# Side-chain swaps in a minibinder against a Dendrobium DUF4216 protein

The target is a DUF4216 domain-containing protein from Dendrobium catenatum.

Target sequence: MRKVKTWPIYIVNGFRFHTKSWSEGRKTENCGVCVSGNTHEEDECDYYDILNEVLDLEYTGEDENFVCLFNCQWYDTVQNRGTRVHPVYGLVDIKHSRRYGKFDPFVLASQAIQVYFSKYPSGRRDKQDWLAVIKIKARGIIDQ

Starting binder sequence: DPERALEEFFEQAREFRRDAKEAIKGKRKGGRGDRMEIFFLMHRLQVALLVILISAGVSSEEAQRIAQEAKERFRSLLQ

Structure prediction before any mutation:
């Protein structure tokens, strides 16, 4: 690895990701990220986070030898502790105030799916600390 | 900064070894391991190996393939 660059915006797999710091003060936040856990386990879940930093690793010995990592702040997505799934409709909520603070690993940008965390109306007291997860459709699907 | 990136990698590698020992035991976390902790271990392995391979001159495409296979194998060993 010869160079490390950082970006406030990164486009991959039809998603346009923004870091949290870039998104602050703007009307649209595109800093929500989802990464799949394990497709073979019956109790597997998806993992949700806020994108803090985009690291682009460049290898100078080969043309086009790049890899991009996301540094994220993870929500606690353990079922019924920091995440809940509606039993009929499958809607996912995350607990806004509950973060997983033990360790925040890098993940490959190519593994990420963009999500939006939507607030519930303020009159819903049973939803006050929860955000609804909305998965964003990848724009590159149309071009493929 | 390459020196900073290498220092961060070595720090992560030490933490990976400690956390992998705990995940393999499983018993300290109620015998099943925290699902998030296992998720984090898988990705730390993947990223660490990727960085090592790219630093050694392996192409990004091949490094990503090898790192993904290592992650999947490690996941199987934990089950």
């Amino acid at each position: 690895m010869r160079k490390v660059k950082t970006w406030p915006i990164y486009i991959v797999n039809g998603f346009r990701f923004h870091t949290k710091s870039w998104s602050e003060g703007r009307k649209t936040e595109n800093c929500g990220v989802c990464v799949s856990g394990n497709t073979h386990e019956e109790d597997e879940c998806d993992y949700y986070d806020i994108l803090n930093e985009v690291l682009d690793l460049e290898y100078t010995g080969e043309d086009e030898n790049f890899v991009c990592l996301f540094n994220c702040q993870w929500y606690d997505t353990v079922q019924n502790r920091g995440t809940r799934v509606h039993p009929v409709y499958g809607l996912v909520d995350i607990k806004h105030s509950r973060r997983y603070g033990k360790f925040d690993p890098f993940v490959l940008a190519s593994q990420a799916i963009q999500v939006y965390f939507s607030k519930y109306p303020s009159g819903r007291r049973d939803k006050q600390d929860w955000l609804a997860v909305i998965k964003i459709k990848a724009r590159g699907i149309i071009d493929q | 900064d390459p020196e900073r990136a290498l220092e961060e990698f070595f720090e992560q590698a030490r933490e990976f070894r400690r956390d992998a020992k705990e995940a393999i035991k499983g018993k300290r976390k109620g015998g099943r391991g925290d699902r998030m902790e296992i998720f984090f271990l898988m990705h730390r392995l993947q990223v660490a190996l990727l960085v090592i391979l790219i630093s050694a001159g392996v192409s990004s495409e091949e490094a990503q393939r090898i790192a993904q296979e290592a992650k999947e194998r490690f996941r199987s060993l934990l089950q």

All structures and effects on binding described here are computed predictions, not laboratory measurements.

## D34A, F39I and V47I

What do D34A, F39I and V47I do to the starting binder?

The variant ranks worse and cannot be placed reliably on the target. Binder Asp34 only grazes the target, but on helix 2, Phe39 covers target Val35, Gly37, Tyr47 and Trp74, and binder Val47 meets target Leu69 and Phe106. Losing the broad aromatic ring is a plausible cause, though no swap is isolated.

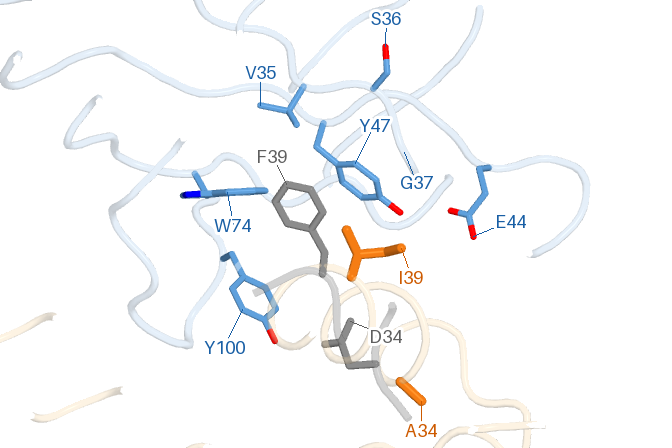
F39I and D34A, with old side chains gray and new ones orange, near target residues in blue, including Val35, Tyr47, Trp74 and Tyr100. Dashes in these pictures mark polar contacts in a single prediction; the discussion ignores those that don't recur across predictions.

## M36Q

How does M36Q fare on helix 2?

Predicted affinity increases greatly, and this becomes the working design. Binder Met36 rests against target Tyr47, Asp76, Thr77 and Tyr100. Glutamine keeps most of that packing while hydrogen bonding to the target's Tyr75 and Thr77 backbone and Thr77 side chain. Its amide probably satisfies polar groups that methionine merely covers.

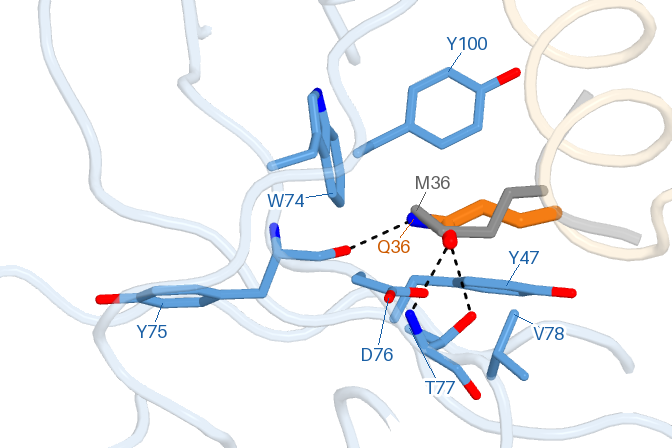
M36Q among target Tyr47, Tyr75, Thr77 and Tyr100.

## R75N

What follows from R75N on helix 3?

It ranks far worse. Binder Arg75 only brushes target Glu41, and asparagine brushes target Asn38 instead, so direct contacts explain little. Losing a positive charge near an acidic target loop may matter.

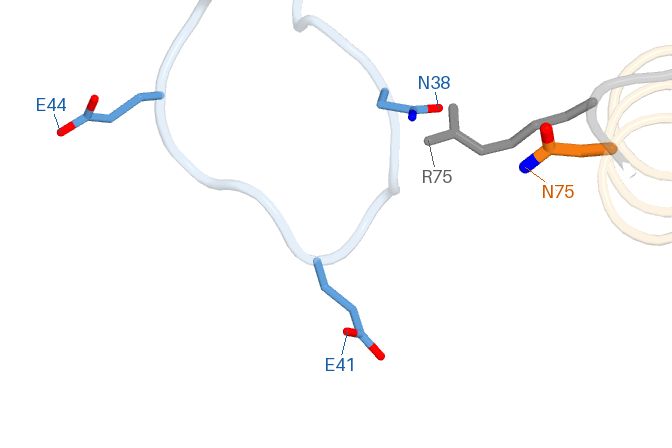
R75N near target Asn38, Glu41 and Glu44.

## I54R

What happens when I54R puts a charge late in helix 2?

The swap is predicted to be helpful and joins M36Q in the working design. Binder Ile54 lies against target Tyr59 and Val67. Arginine gives up the valine, keeps the tyrosine and hydrogen bonds to the backbone of target Glu64. A long stem with a polar tip seems suited to this border between a hydrophobic patch and a loop.

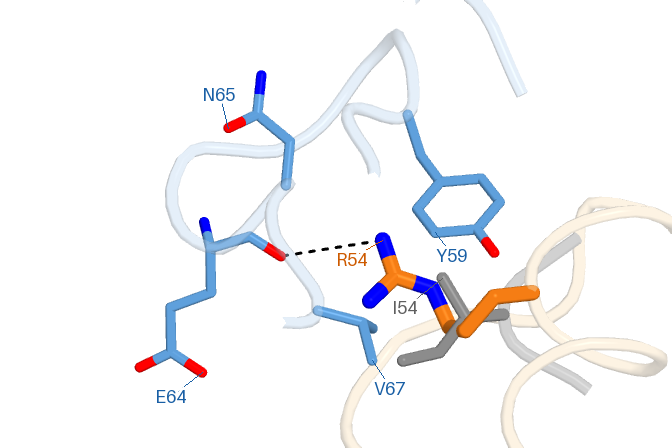
I54R beside target Tyr59, Glu64, Asn65 and Val67.

## D1Y, R4Y and R35Y

How do the tyrosines of D1Y, R4Y and R35Y perform?

Together they are far inferior by the score, and the binder shifts. Its Asp1 had little contact to lose, but its Arg4 formed a salt bridge with target Glu53, and neither replacement finds a steady partner. Binder position 35 trades packing against target Cys45 for a glancing touch on Tyr47. The lost positive charges may contribute.

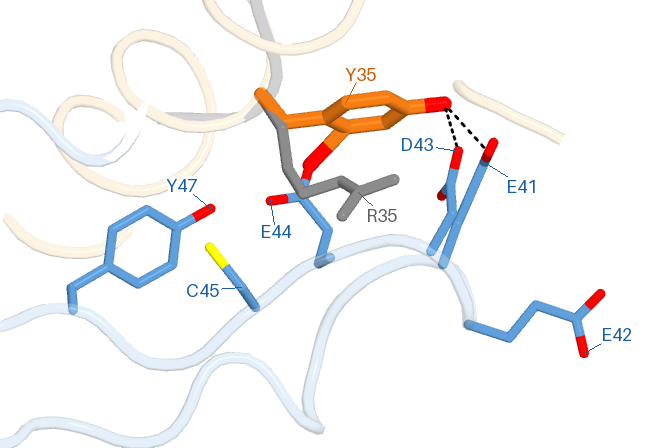
R35Y near target Asp43, Cys45 and Tyr47.

## F40M

Does F40M change the prediction?

It is predicted to be harmless, ranking about the same, and is not kept. Like binder Phe40, methionine nestles among target Trp74, Tyr100, Phe103 and Pro105, though it misses Tyr47. This aromatic pocket apparently accepts a flexible hydrophobic chain in place of a ring.

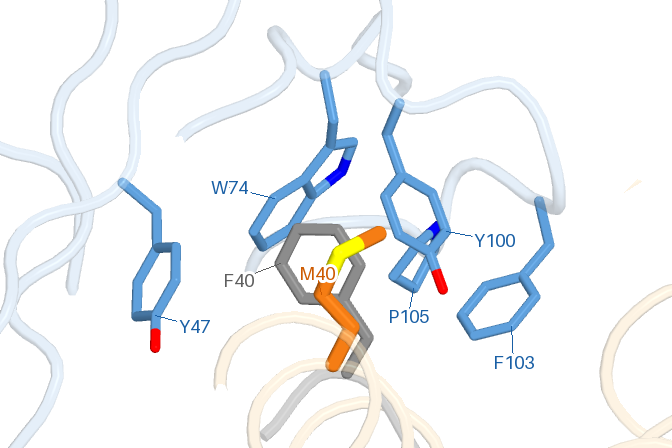
F40M among target Tyr47, Trp74, Tyr100, Phe103 and Pro105.

## L6R

What does L6R do on helix 1?

Predicted affinity decreases sharply. Binder Leu6 sits on target Val4, Leu55 and Leu57, whereas arginine holds no lasting contact. These strand residues form a greasy surface that probably cannot compensate for burying a charge.

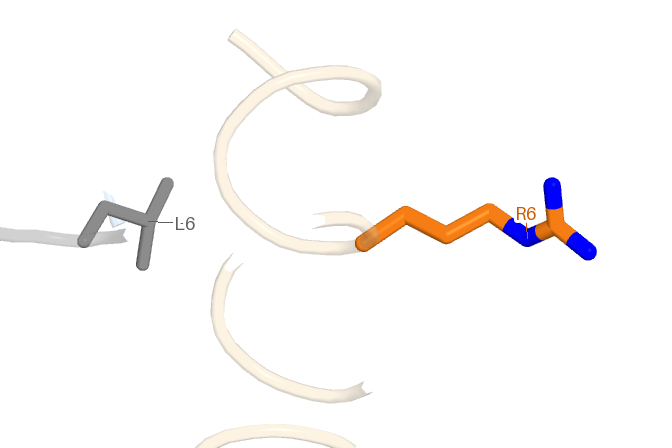
L6R, with the old binder laid onto the new pose and no target residue close enough to draw.

## R35Y, L41G and V47I

Where does a variant with R35Y, L41G and V47I rank?

It ranks far worse, with no dependable pose. In the working design, binder Arg35 touches target Cys45, binder Leu41 leans on target Phe103, and binder Val47 makes only faint contact. Glycine removes leucine's packing surface and may loosen the helix, but the other swaps also appear in earlier losing variants, so the cause stays open.

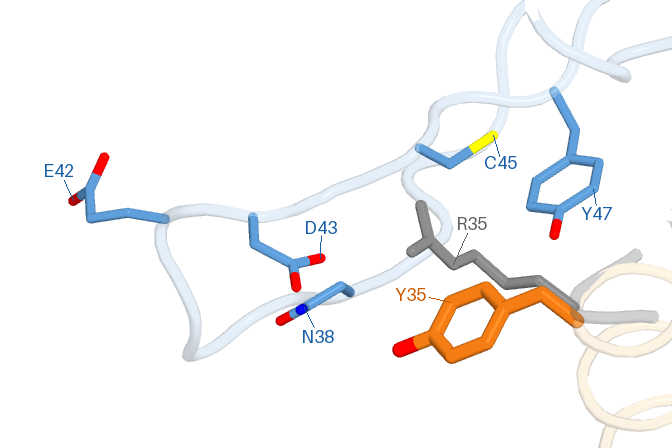
R35Y near target Asn38, Asp43, Cys45 and Tyr47.

## Q12I

How does helix 1 respond to Q12I?

The swap is predicted to be very harmful. Binder Gln12 hydrogen bonds to the backbone of target Asp104 and lies against Phe106. Isoleucine keeps neither contact, and the binder moves. The amide may help fix helix 1 against this target loop.

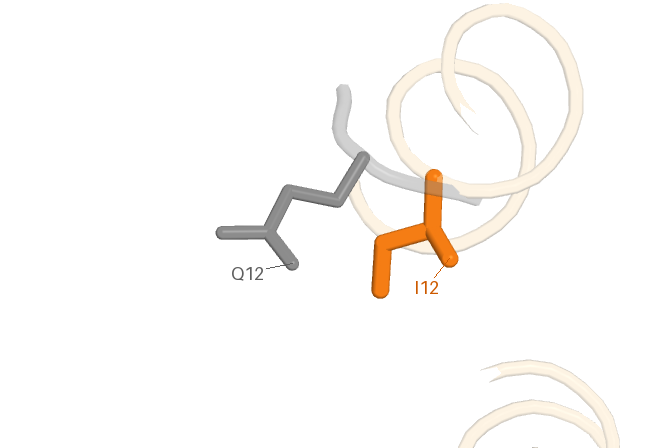
Q12I, with the old binder laid onto the new pose and no target residue within drawing range.

## A5Q, D19E and R54T

What comes of combining A5Q, D19E and R54T?

The variant is far inferior by the score, and its pose changes. Binder Gln5 loses alanine's contact with target Leu55, while binder Glu19 gains firmer contact with target Phe103. Binder Thr54 hydrogen bonds to target Tyr59 but lacks arginine's bond to the Glu64 backbone. Either loss could contribute.

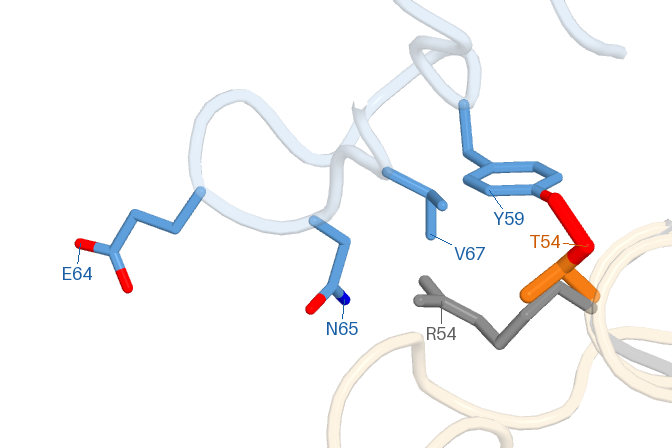
R54T beside target Tyr59, Glu64, Asn65 and Val67.

## F39Q, H43Q and V47I

What do F39Q, H43Q and V47I do along helix 2?

They rank far worse, and the binder's placement becomes uncertain. Binder Phe39 had covered target Val35, Ser36, Gly37 and Tyr47, while binder His43 met target Val107 and hydrogen bonded to Gln111. Glutamines may be poor substitutes for these flat rings. V47I could also contribute, since every variant carrying it lacks a reliable pose.

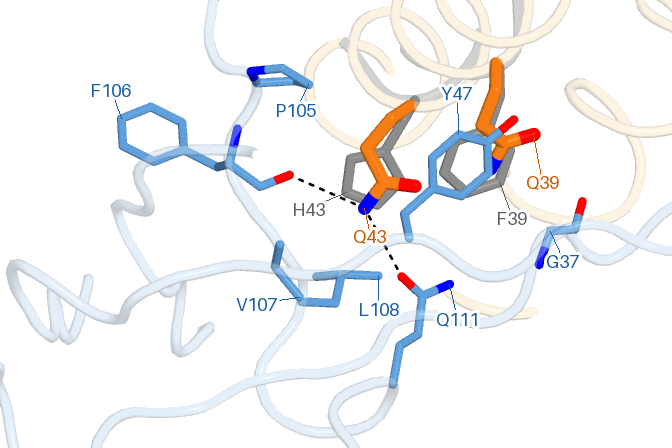
H43Q and F39Q near target Gly37, Tyr47, Val107 and Gln111.

## E8D

What is the effect of shortening an acidic side chain with E8D?

Predicted affinity decreases greatly. Although binder Glu8 lies near the like charge of target Glu53, it hydrogen bonds to target Asn71 and rests on Phe106. Aspartate only skims that ring. It probably lacks the reach for these contacts while carrying the same charge.

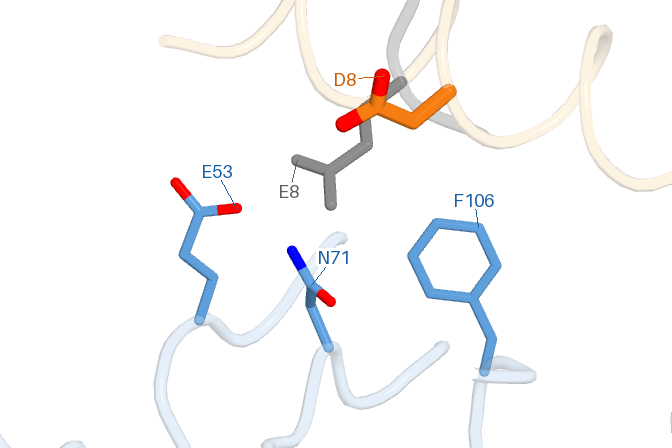
E8D near target Glu53, Asn71 and Phe106.

## Q12L

How does the working design take Q12L?

This variant ranks far worse and yields no trustworthy pose. Leucine suits helices and is close to glutamine in size, but its side chain cannot bond to the backbone of target Asp104. Together with Q12I, this suggests that binder position 12 needs its polar tip.

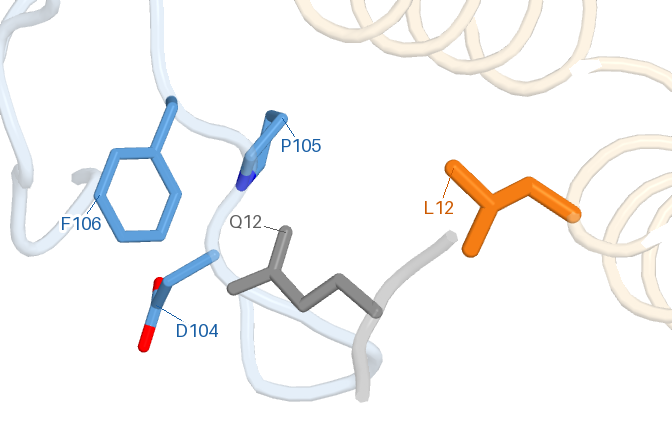
Q12L, with the variant laid onto the earlier design's pose, near target Asp104, Pro105 and Phe106.

## A5Y, Q36I and H43K

What is the net result of A5Y, Q36I and H43K?

The combination is predicted to be harmful. Binder Tyr5 keeps target Leu55, adds Val4 and hydrogen bonds to Glu53, while binder Lys43 preserves histidine's contacts with target Val107 and Gln111. Binder Ile36, however, loses the hydrogen bonds to target Tyr75 and Thr77. Given the result for M36Q alone, that is the likeliest cost.

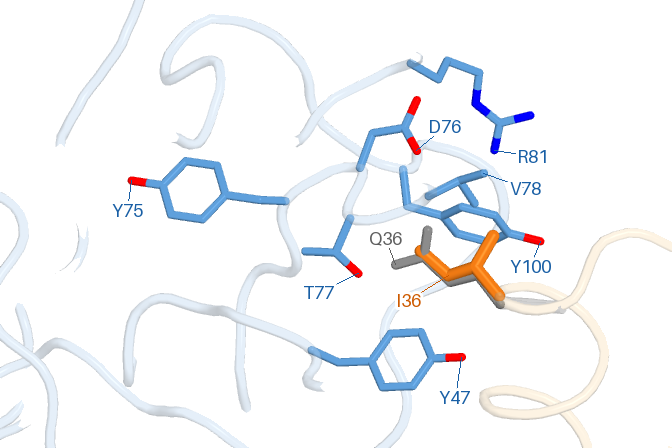
Q36I among target Tyr47, Tyr75, Thr77 and Tyr100.

## D1T, R35K and Q36M

How do D1T, R35K and Q36M compare with the working design?

They are far inferior by the score, leaving no clear binding pose. Binder Asp1 had only grazed target Thr6, and lysine preserves the charge of binder Arg35. Q36M undoes an earlier large gain, so suspicion falls mainly on removing the amide that bonds to target Tyr75 and Thr77.

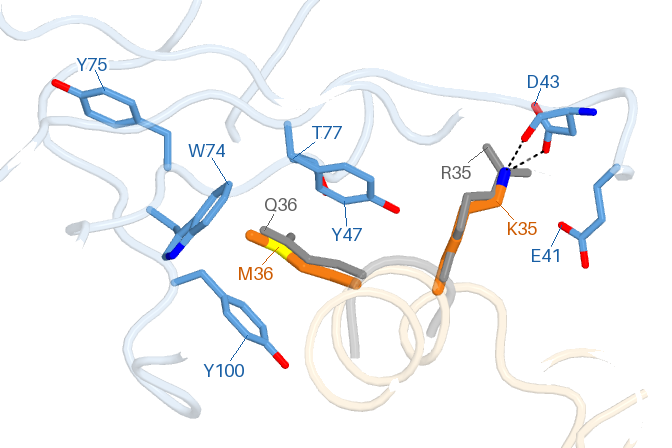
Q36M and R35K near target Asp43, Tyr47, Tyr75 and Thr77.

## R4E, E8R and Q12I

What happens when the charge reversals R4E and E8R accompany Q12I?

Predicted affinity decreases steeply, and no convincing pose emerges. Binder Arg8 might in principle pair with target Glu53, but R4E turns that residue's existing partner into a like charge. Q12I is already very costly alone, so the effect of the reversals cannot be separated.

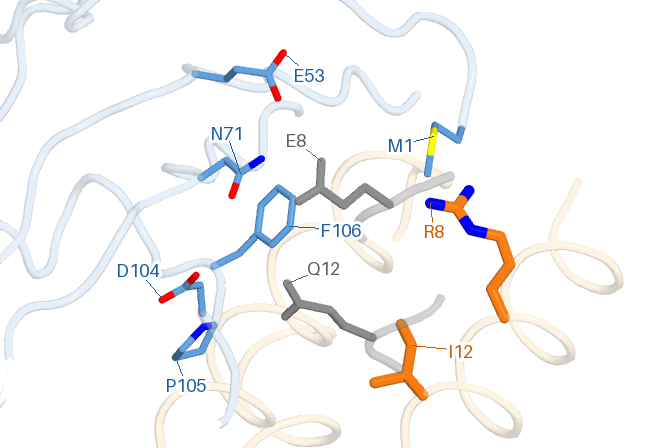
E8R and Q12I, with the variant laid onto the earlier design's pose, near target Glu53, Asn71, Asp104 and Phe106.

## A5L, F40M and S55E

How do A5L, F40M and S55E fare together?

The variant ranks better, and all three swaps enter the working design. Where binder Ala5 touched only target Leu55, leucine also reaches Glu53, Asn71 and Phe106, although binder Glu8 loses its hold on the latter two. Binder Glu55 keeps serine's hydrogen bond to target Tyr59, packs against that ring and forms a salt bridge with target Arg2. Binder Met40 occupies the aromatic pocket. Since F40M alone changes little, the added packing and charge pairing probably supply the gain, in unknown shares.

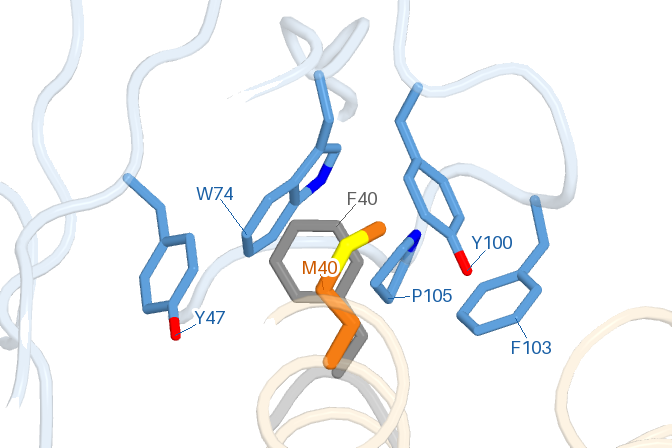
F40M in this variant, with target Tyr47, Trp74, Tyr100, Phe103 and Pro105.

## L41F

What does adding a ring with L41F do?

It is predicted to be very harmful. Binder Leu41 fits against target Phe103, which phenylalanine hardly touches. The binder shifts, and its Phe39 loses target Val35 and Ser36. The larger, stiffer side chain may disturb the seating of helix 2.

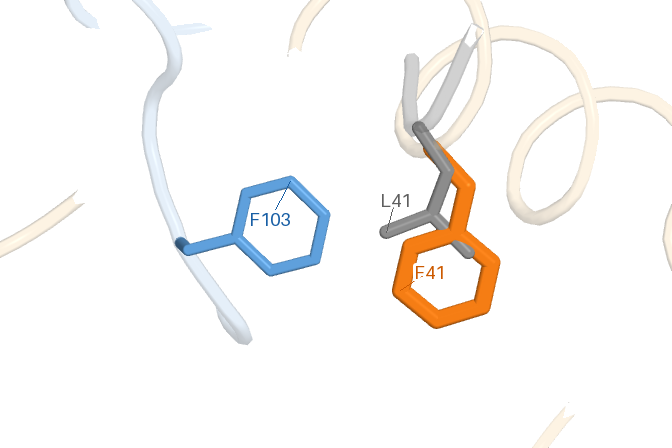
L41F beside target Phe103.

## P2W, H43Y and R54T

What results from P2W, H43Y and R54T?

The variant ranks far worse and sits differently. Binder Tyr43 adds target Val35 and hydrogen bonds to Gln111 and the Leu108 backbone, while binder Thr54 keeps target Tyr59 and adds Val67. But binder Trp2 loses proline's packing against target Val4 and Lys5, and binder Leu5 leaves target Glu53, Leu55 and Asn71. Losses on helix 1 seem to outweigh gains on helix 2.

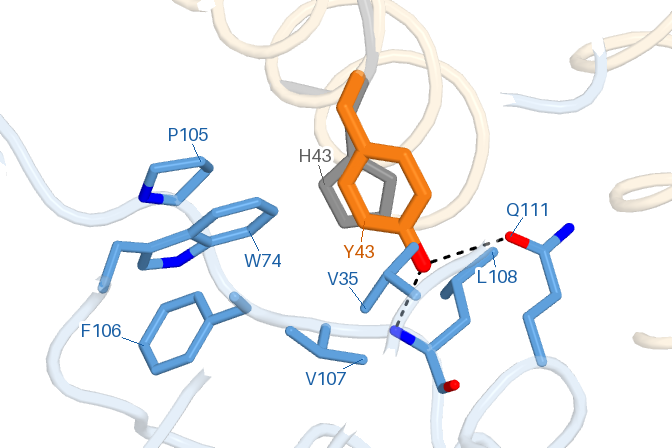
H43Y near target Val35, Val107, Leu108 and Gln111.

## The resulting design

The best design carries A5L, M36Q, F40M, I54R and S55E. It ranks far better than the start, and its interface is predicted with confidence.

Final binder sequence: DPERLLEEFFEQAREFRRDAKEAIKGKRKGGRGDRQEIFMLMHRLQVALLVILREAGVSSEEAQRIAQEAKERFRSLLQ

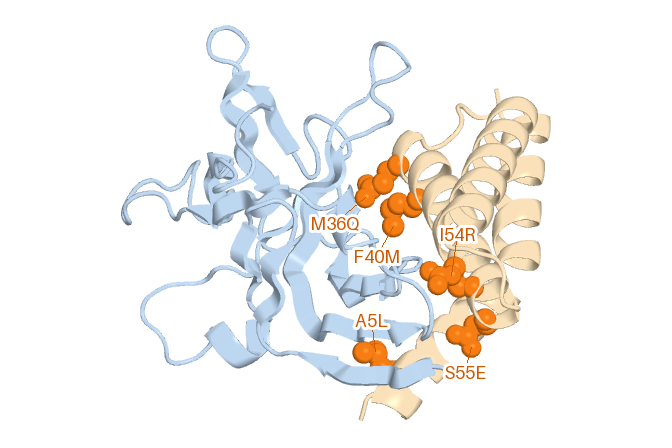
The final complex, with the target pale blue, the binder pale orange and side chains that differ from the start as orange spheres.

## What this target wants from a binder

On binder helix 1, the predictions favor Pro2, Leu5, Leu6 and Phe9 covering the hydrophobic surface around target Val4, Leu55, Leu57 and Phe106. They also favor binder Gln12, which bonds to the backbone of target Asp104, and glutamate over aspartate at binder position 8.

On helix 2, the clearest preference is binder Gln36, bonded to target Tyr75 and Thr77. Around it, the favored binder has an aromatic ring at 39, phenylalanine or methionine at 40, leucine at 41 and histidine at 43, though 39 and 43 are never varied alone. Long charged side chains suit the edges: binder Arg54 lies on target Tyr59, and binder Glu55, Arg35, Glu37 and Arg75 pair with target Arg2, Asp43, Lys102 and Glu41, respectively.

The predictions disfavor arginine at binder position 6, hydrophobic replacements for the glutamines at 12 and 36, phenylalanine at 41 and asparagine at 75.